# Reading the interface between a minibinder and FliT

The surface this binder covers is largely helical, with leucines, alanines and methionines lying among charged and polar side chains. It belongs to the protein FliT from Pseudoxanthomonas.

Target sequence: MPPVALDDLFAQLQTMHAQLQNGELESVQVLLNQHDRDVRDFMHAAVGRDAGADALGNLLYAQLQLQDRLRDARDEAARQMRSTQQAGHAARAYLATSGG

Starting 67-residue minibinder: MARASRRPRTPAGLRRYVRALDRIIDAIEEGDFTDYLLGYLFDPSFLSRRLRRRVRAALRRAARRRR

Structure prediction before any mutation:
């Protein structure tokens, strides 16, 4: 019998990677909530537990990769925010001294 | 209004973007979904209790890195 939902769980994670790359954070949050429910339902069923340690380990690895990508994206955005703020401060200071 | 699909470039937009990412990361750290999968990944048929404890401790440390 084909496994129910395992390939869908991987596809959700791949979709969230793409949504994150595109900056679609509301979509990421919605799909992450759905993923959480779907993983619970998958593991509650005997079919989920019978998927095997390799497949479940690969799924966990994929979840951890998404978490790492989210943290990297947050850190990159925070760096860009600081850089943009410093450029604005420098421009404002320059205009104030040059206007004087 | 139509939502931009790209990361914003302004400081105010980037601040909202960072806050949205923090909310998503907080939801993962508060949620159970890695605990559910971790429990089945370390089913006794595959892994020792010692290895399971070490992986769980590492995940708890990652989850506590909030802020």
């Amino acid at each position: 019998m084909p496994p129910v939902a395992l390939d869908d769980l991987f596809a959700q994670l791949q979709t969230m990677h793409a949504q994150l790359q595109n900056g679609e954070l509301e979509s990421v949050q919605v799909l992450l909530n759905q993923h959480d429910r779907d993983v619970r339902d998958f593991m509650h069923a005997a079919v989920g537990r019978d998927a095997g340690a390799d497949a479940l380990g690969n799924l966990l690895y994929a979840q951890l990769q998404l978490q790492d990508r989210l943290r990297d994206a947050r850190d990159e955005a925070a760096r860009q925010m600081r850089s943009t703020q410093q450029a604005g401060h420098a421009a404002r200071a320059y205009l104030a001294t040059s206007g004087g | 209004m139509a939502r931009a699909s790209r990361r914003p470039r302004t400081p105010a937009g980037l601040r909202r973007y960072v806050r949205a990412l923090d909310r998503i990361i907080d939801a993962i750290e508060e949620g159970d979904f890695t605990d559910y999968l971790l429990g089945y990944l370390f089913d006794p048929s595959f892994l020792s209790r010692r290895l399971r404890r070490r992986v769980r401790a590492a995940l708890r440390r990652a989850a506590r890195r909030r802020r």

Every structure and outcome here comes from computation, and none from measurement.

Each variant is compared with the parent, the best design so far, and its swaps carry forward only if it ranks higher. Residues belong to the binder unless introduced as the target's.

## 1. P11N

P11, in the first helix, rests against target T84. Does P11N bring stronger binding than the parent's?

Prediction: No, binding roughly matches. N11 only grazes target M81, T84 and Q85, suggesting that the proline's contact is dispensable.

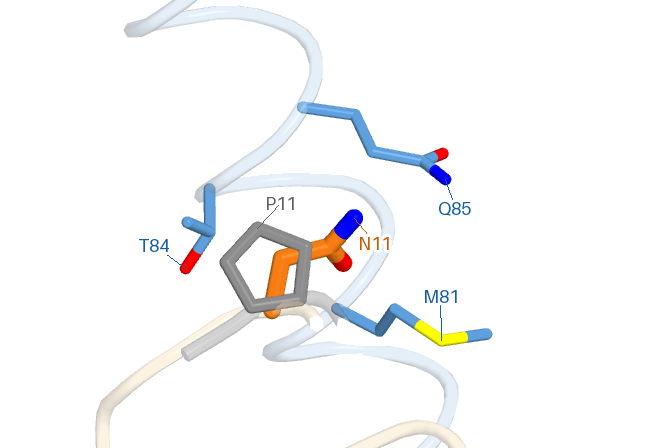
P11N beside target M81, T84 and Q85, with the old side chain gray, the new one orange and target residues blue. The close-ups each come from a single predicted structure, whose polar contacts are dashed; the discussion ignores those that don't recur across predictions.

## 2. P11S+I24Y

P11 meets target T84, while first-helix I24 nestles among target L25, V28, Q29 and L70. Is P11S+I24Y favorable for binding?

Prediction: No, unfavorable. S11 makes little contact. Y24 hydrogen-bonds to target Q29 and the target L25 backbone but loses target V28, and binder A20 loses its packing. Tyrosine may be too bulky here, though neither swap is isolated.

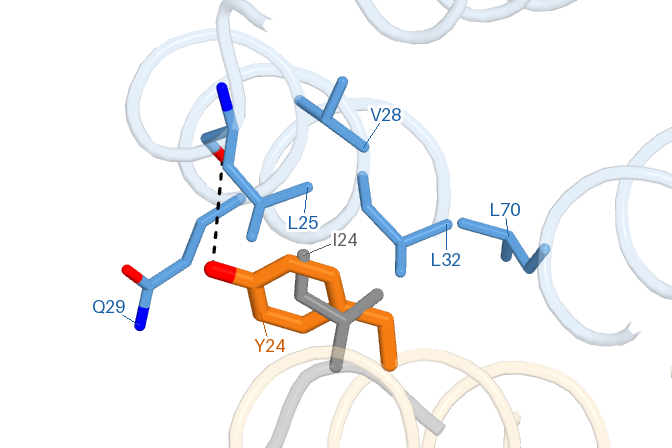
I24Y among target L25, V28, Q29, L32 and L70.

## 3. R3K+L21E

R3, in the opening loop, has no steady partner; first-helix L21 lies against target L25, A73 and R74. How does R3K+L21E affect recognition?

Prediction: Recognition suffers greatly. The binder can no longer be placed reliably. Burying glutamate's charge in a largely nonpolar spot seems a likelier cause than the conservative loop swap.

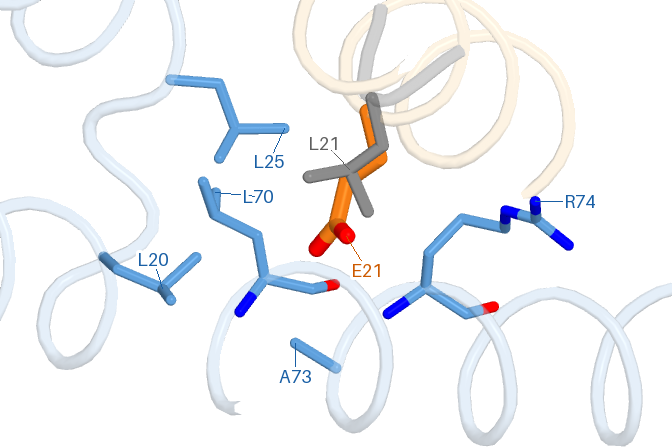
L21E with target L25, L70, A73 and R74.

## 4. R3Y+R7H

R3 lacks lasting contacts, but R7, in the same loop, salt-bridges target E76 and hydrogen-bonds to target Q80. True or false: R3Y+R7H would outperform the parent?

Prediction: False, the two would about tie. Y3 stays free and H7 leans on target Q80, so the salt bridge appears replaceable.

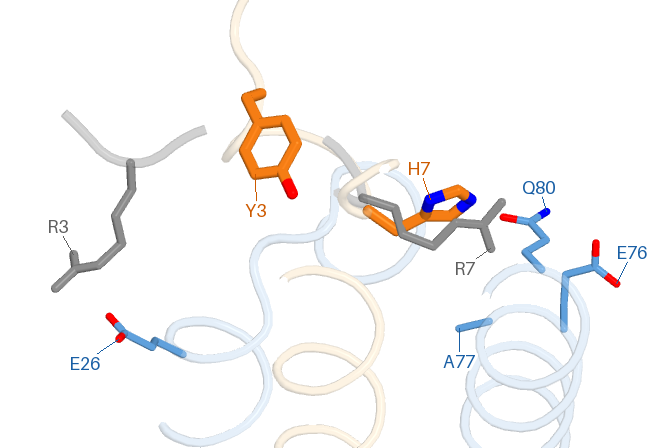
R3Y+R7H with target E76, A77 and Q80.

## 5. Y17F+I25Y

On the first helix, Y17 touches target G23, L25 and A77, and I25 touches target L70, R71 and R74. Is binding gained or reduced with Y17F+I25Y?

Prediction: Sharply reduced. No trustworthy bound arrangement emerges. Phenylalanine removes only a hydroxyl, so crowding by the large Y25 is the more plausible cause, though unproven.

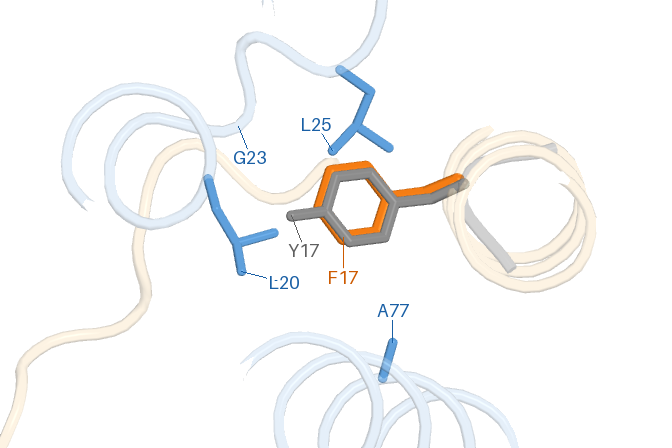
Y17F with target L20, G23, L25 and A77.

## 6. F33I+Y36T

In the second helix, F33 contacts target L32, H35, D36 and Q63, and Y36 lies along target R40. Does F33I+Y36T strengthen binding?

Prediction: No, binding stays about level. I33 keeps target L32 and D36, while T36 finds target V39 and M43. The new packing may offset what is lost.

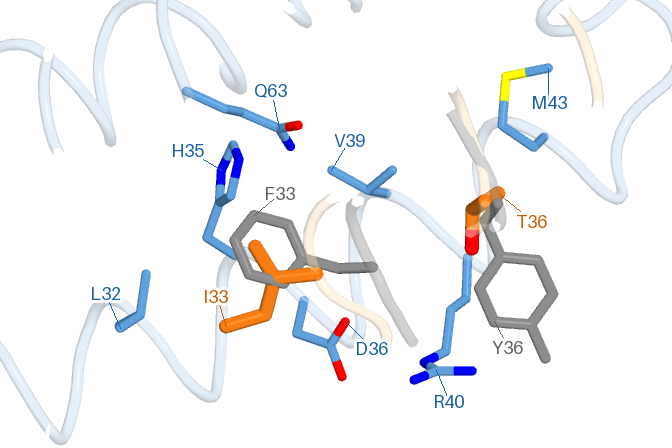
F33I+Y36T with target L32, D36, V39, R40 and M43.

## 7. R7Q+Y17L

R7 engages target E76 and Q80; Y17 spans target G23, L25 and A77. Could R7Q+Y17L be a favorable change?

Prediction: No, it is unfavorable. Q7 holds no steady contact, and L17 reaches only target A77. Thinner packing at both positions probably contributes.

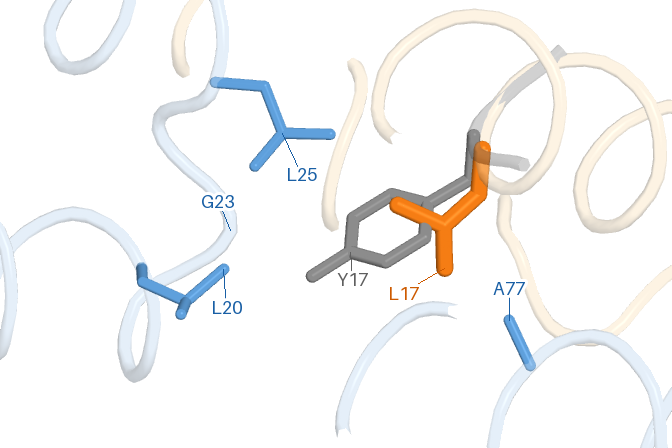
Y17L with target L20, G23, L25 and A77.

## 8. Y17F+T34P

Y17 covers target G23, L25 and A77, whereas second-helix T34 just brushes target Q63 and Q67. What does Y17F+T34P do to recognition?

Prediction: Recognition suffers. F17 keeps the same partners and P34 skims target L60 and Q63, so contacts do not explain the drop. Proline may constrain the backbone unhelpfully.

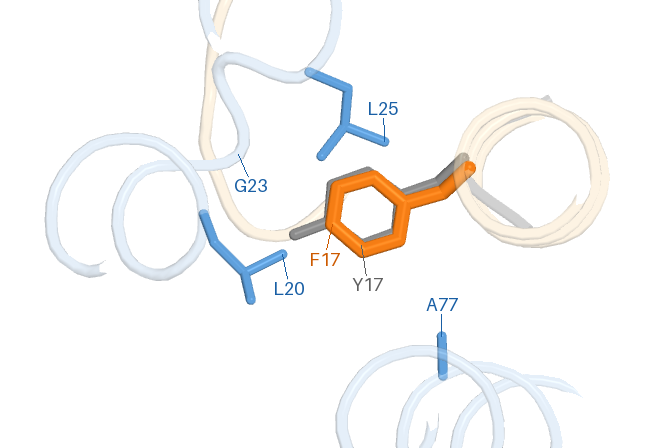
Y17F beside target G23, L25 and A77.

## 9. L37F+A62T

Second-helix L37 sits among target M43, L56, L59 and L60; third-helix A62 grazes target R71. True or false: L37F+A62T would bind better than the parent?

Prediction: False, they would be about even. F37 retains only target L60, and T62 lightly meets target L64, Q67 and D68. The contacts leave unclear why the lost packing costs so little.

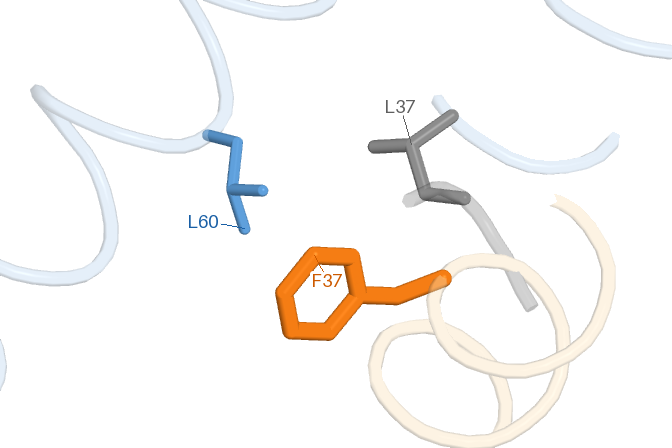
L37F near target L60, with the old binder laid onto the new pose.

## 10. Y36H

Y36 rests on target R40. Is binding gained or reduced with Y36H?

Prediction: Neither; it is essentially unchanged. H36 contacts target D36, V39 and R40, hydrogen-bonding to the aspartate. Such a bond may simply replace one to water.

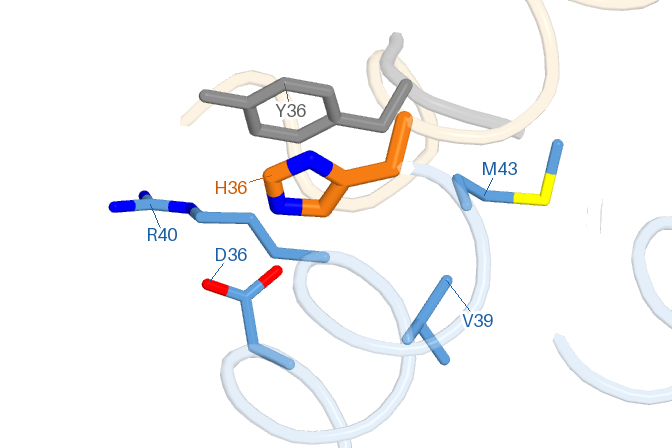
Y36H with target D36, V39, R40 and M43.

## 11. D32G

D32, in the loop between the first two helices, forms a salt bridge with target R40. Does D32G bring stronger binding?

Prediction: Yes, stronger binding results, and this variant becomes the parent. G32 scarcely reaches target R40, but T34 now presses on target L60 and L64, and A58 on target Y61. Glycine's backbone freedom may let the helices settle better, outweighing the lost bridge.

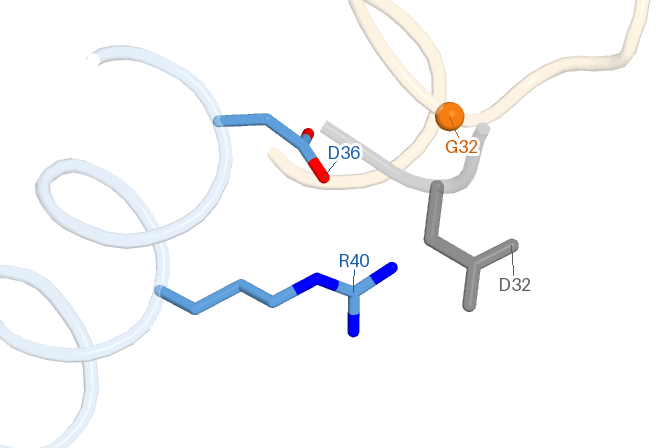
D32G beside target D36 and R40.

## 12. M1V+L38F

Terminal M1 has no steady contact, and second-helix L38 touches target L60. Would M1V+L38F favor binding?

Prediction: No, it is unfavorable. V1 stays free and F38 keeps target L60, but R61 and R65 lose their hold on target D68. The larger ring may nudge the third helix aside.

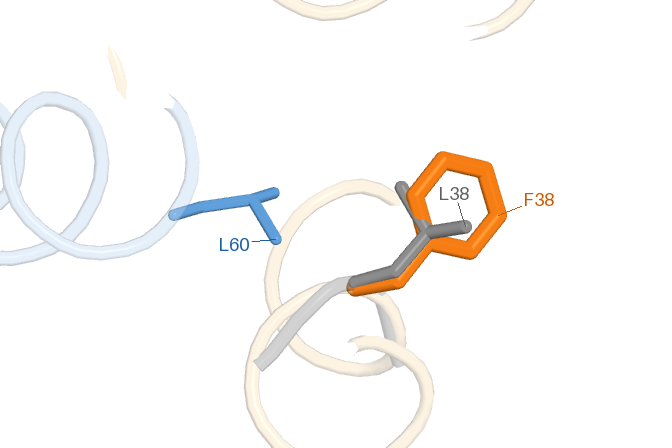
L38F beside target L60.

## 13. L14R+F33L

First-helix L14 lies against target A77, Q80 and M81, and F33 against target L32, H35 and Q63. How does recognition respond to L14R+F33L?

Prediction: Recognition improves, and both swaps carry forward. R14 touches target M81, L33 meets target H35, D36 and Q63, and S48 gains a hydrogen bond to target D54. That distant bond suggests a shift in seating, which neither swap can claim alone.

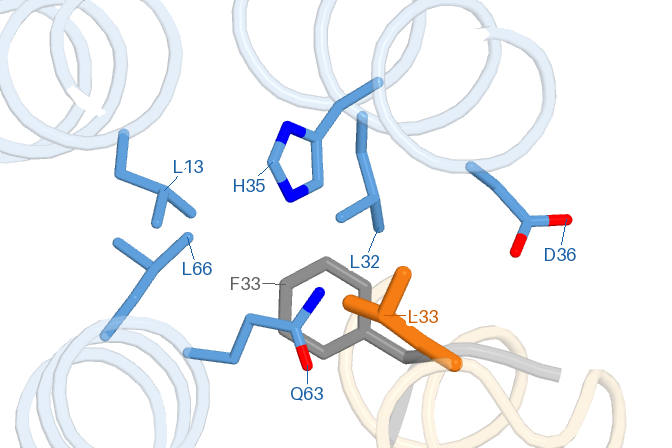
F33L among target L32, H35, D36 and Q63.

## 14. Y40F+R66E

Second-helix Y40 contacts target M43 and R49, while R66, in the tail, brushes target R71. True or false: Y40F+R66E would outperform the parent?

Prediction: False, it would fall far behind. F40 keeps only target M43, E66 has no lasting partner, and binder L47, S48 and L51 lose contacts with target A53, D54 and N58, respectively. The hydroxyl may help position this region, though the charge reversal could also matter.

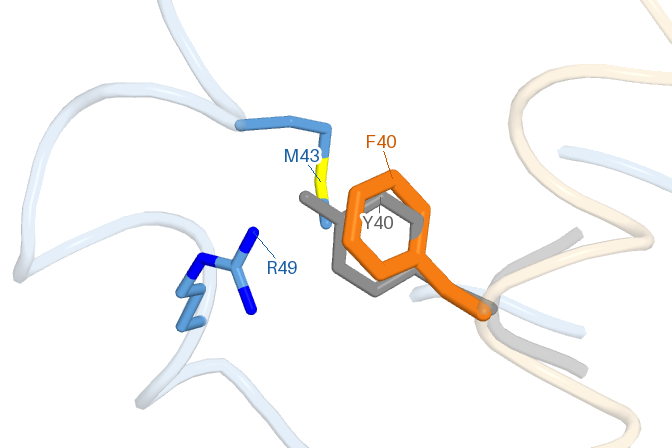
Y40F with target M43 and R49.

## 15. R23S+L37Y

First-helix R23 skims target Q29; L37 now sits against target V39, M43, L59 and L60. Does R23S+L37Y raise or lower binding?

Prediction: Neither, to any clear degree. S23 remains peripheral, and Y37 keeps all those partners except target M43. Position 37 again seems to have room for a ring.

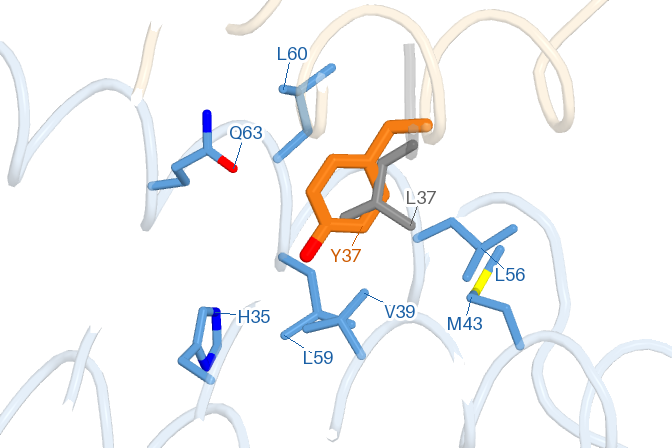
L37Y among target V39, M43, L59 and L60.

## 16. L51Q

L51, in the third helix, lies across target D54, G57 and N58. Does L51Q make binding stronger?

Prediction: No, binding weakens greatly. Q51 finds no steady partner, S48 loses its hydrogen bonds to target D54, and A58 leaves target Y61. Leucine probably anchors this region on the shallow surface around the target's glycine, which suits polar glutamine poorly.

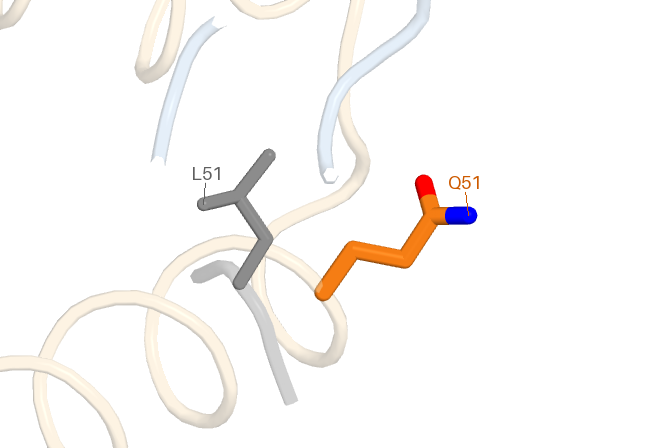
L51Q, with the old binder laid onto the new pose and no target residue near enough to draw.

## 17. G31N+Y36M

G31 ends the first helix with a backbone hydrogen bond to target R40. Y36 touches target R40 and M43 and hydrogen-bonds to target H44. Is G31N+Y36M a favorable change?

Prediction: No, unfavorable. N31 keeps the backbone bond; M36 contacts target V39, R40 and M43 but lacks the bond to target H44. Losing either that bond or glycine's flexibility could be responsible.

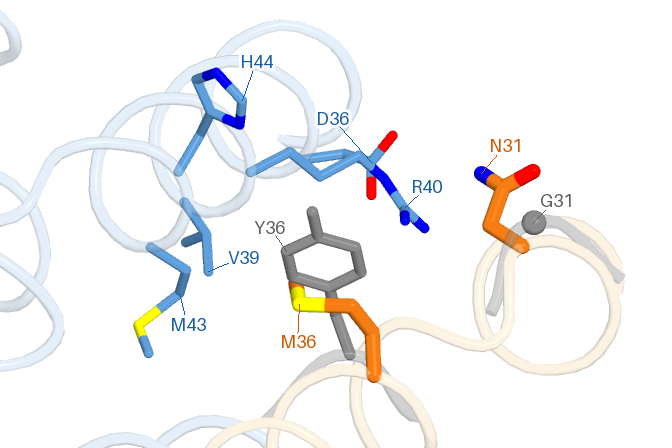
G31N+Y36M with target V39, R40, M43 and H44.

## 18. R7I+Y17F

R7 now hydrogen-bonds to the backbone of target Q21, and Y17 rests on target L25 and A77. What is the effect of R7I+Y17F on recognition?

Prediction: Recognition improves, making this the parent. I7 settles on target E76, A77 and Q80, F17 keeps its partners, and S5 and R6 bond to the backbone of target L20 and Q21. The contacts suggest that isoleucine reseats the loop, although no variant isolates it.

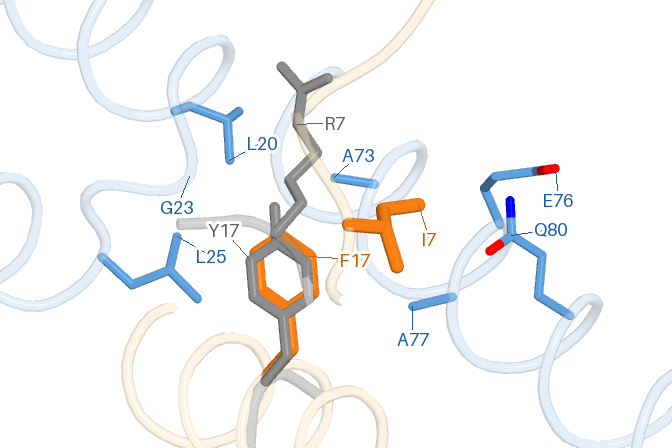
R7I+Y17F with target L20, L25, E76, A77 and Q80.

## 19. D22A+L38V

First-helix D22 salt-bridges target R74, and L38 touches target L60. True or false: D22A+L38V would bind better than the parent?

Prediction: False, it would do far worse. A22 hardly reaches target R74, while V38 still meets target L60. The lost salt bridge is the likelier cause, though valine's lower helix preference may contribute.

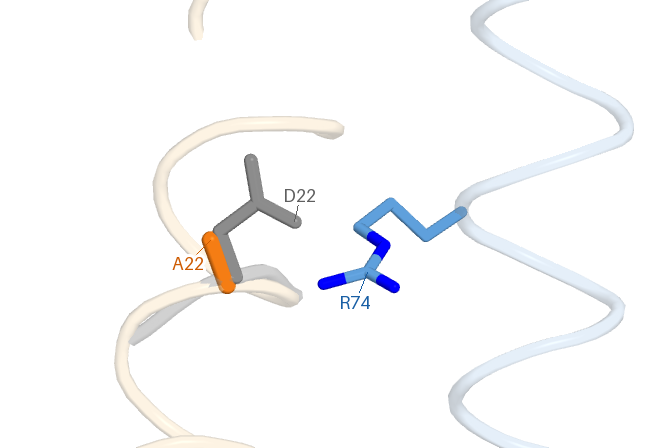
D22A beside target R74.

## Which design ranks highest?

The design from variant 18, carrying R7I+L14R+Y17F+D32G+F33L, is predicted to bind far better than the start, with a confidently modelled interface.

Final sequence: MARASRIPRTPAGRRRFVRALDRIIDAIEEGGLTDYLLGYLFDPSFLSRRLRRRVRAALRRAARRRR

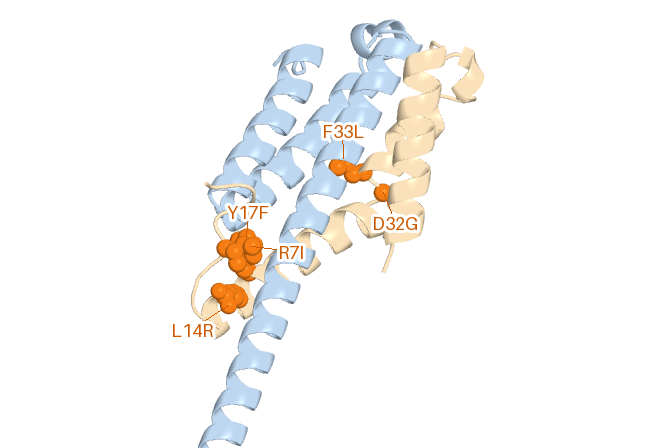
The final complex, with the target pale blue, the binder pale orange and side chains that differ from the start as orange spheres.

## What does this target want from a binder?

The predictions favor a nonpolar first-helix face, with an aromatic ring at 17 and aliphatic L21, I24 and I25, covering target L25, L70 and A77. Alongside it, acidic D22 and E29 pair with target R74 and R71, and R14 hydrogen-bonds to target Q80 and T84. Nonpolar I7 fits the opening loop, and flexible G32 gives the only gain traced to a single swap.

On the second helix, the models favor leucines at 33 and 38 and tyrosine at 40, while 37 tolerates leucine or an aromatic ring near target L60. The third helix needs nonpolar L51 over target G57, and its R61 and R65 complement target D68 and D72.

The clearest thing to avoid is polar glutamine at 51. With less certainty, because the swaps come in pairs, the predictions also disfavor charge at 21, large rings at 24, 25 and 38, proline at 34, and removing the D22 carboxylate or the Y40 hydroxyl.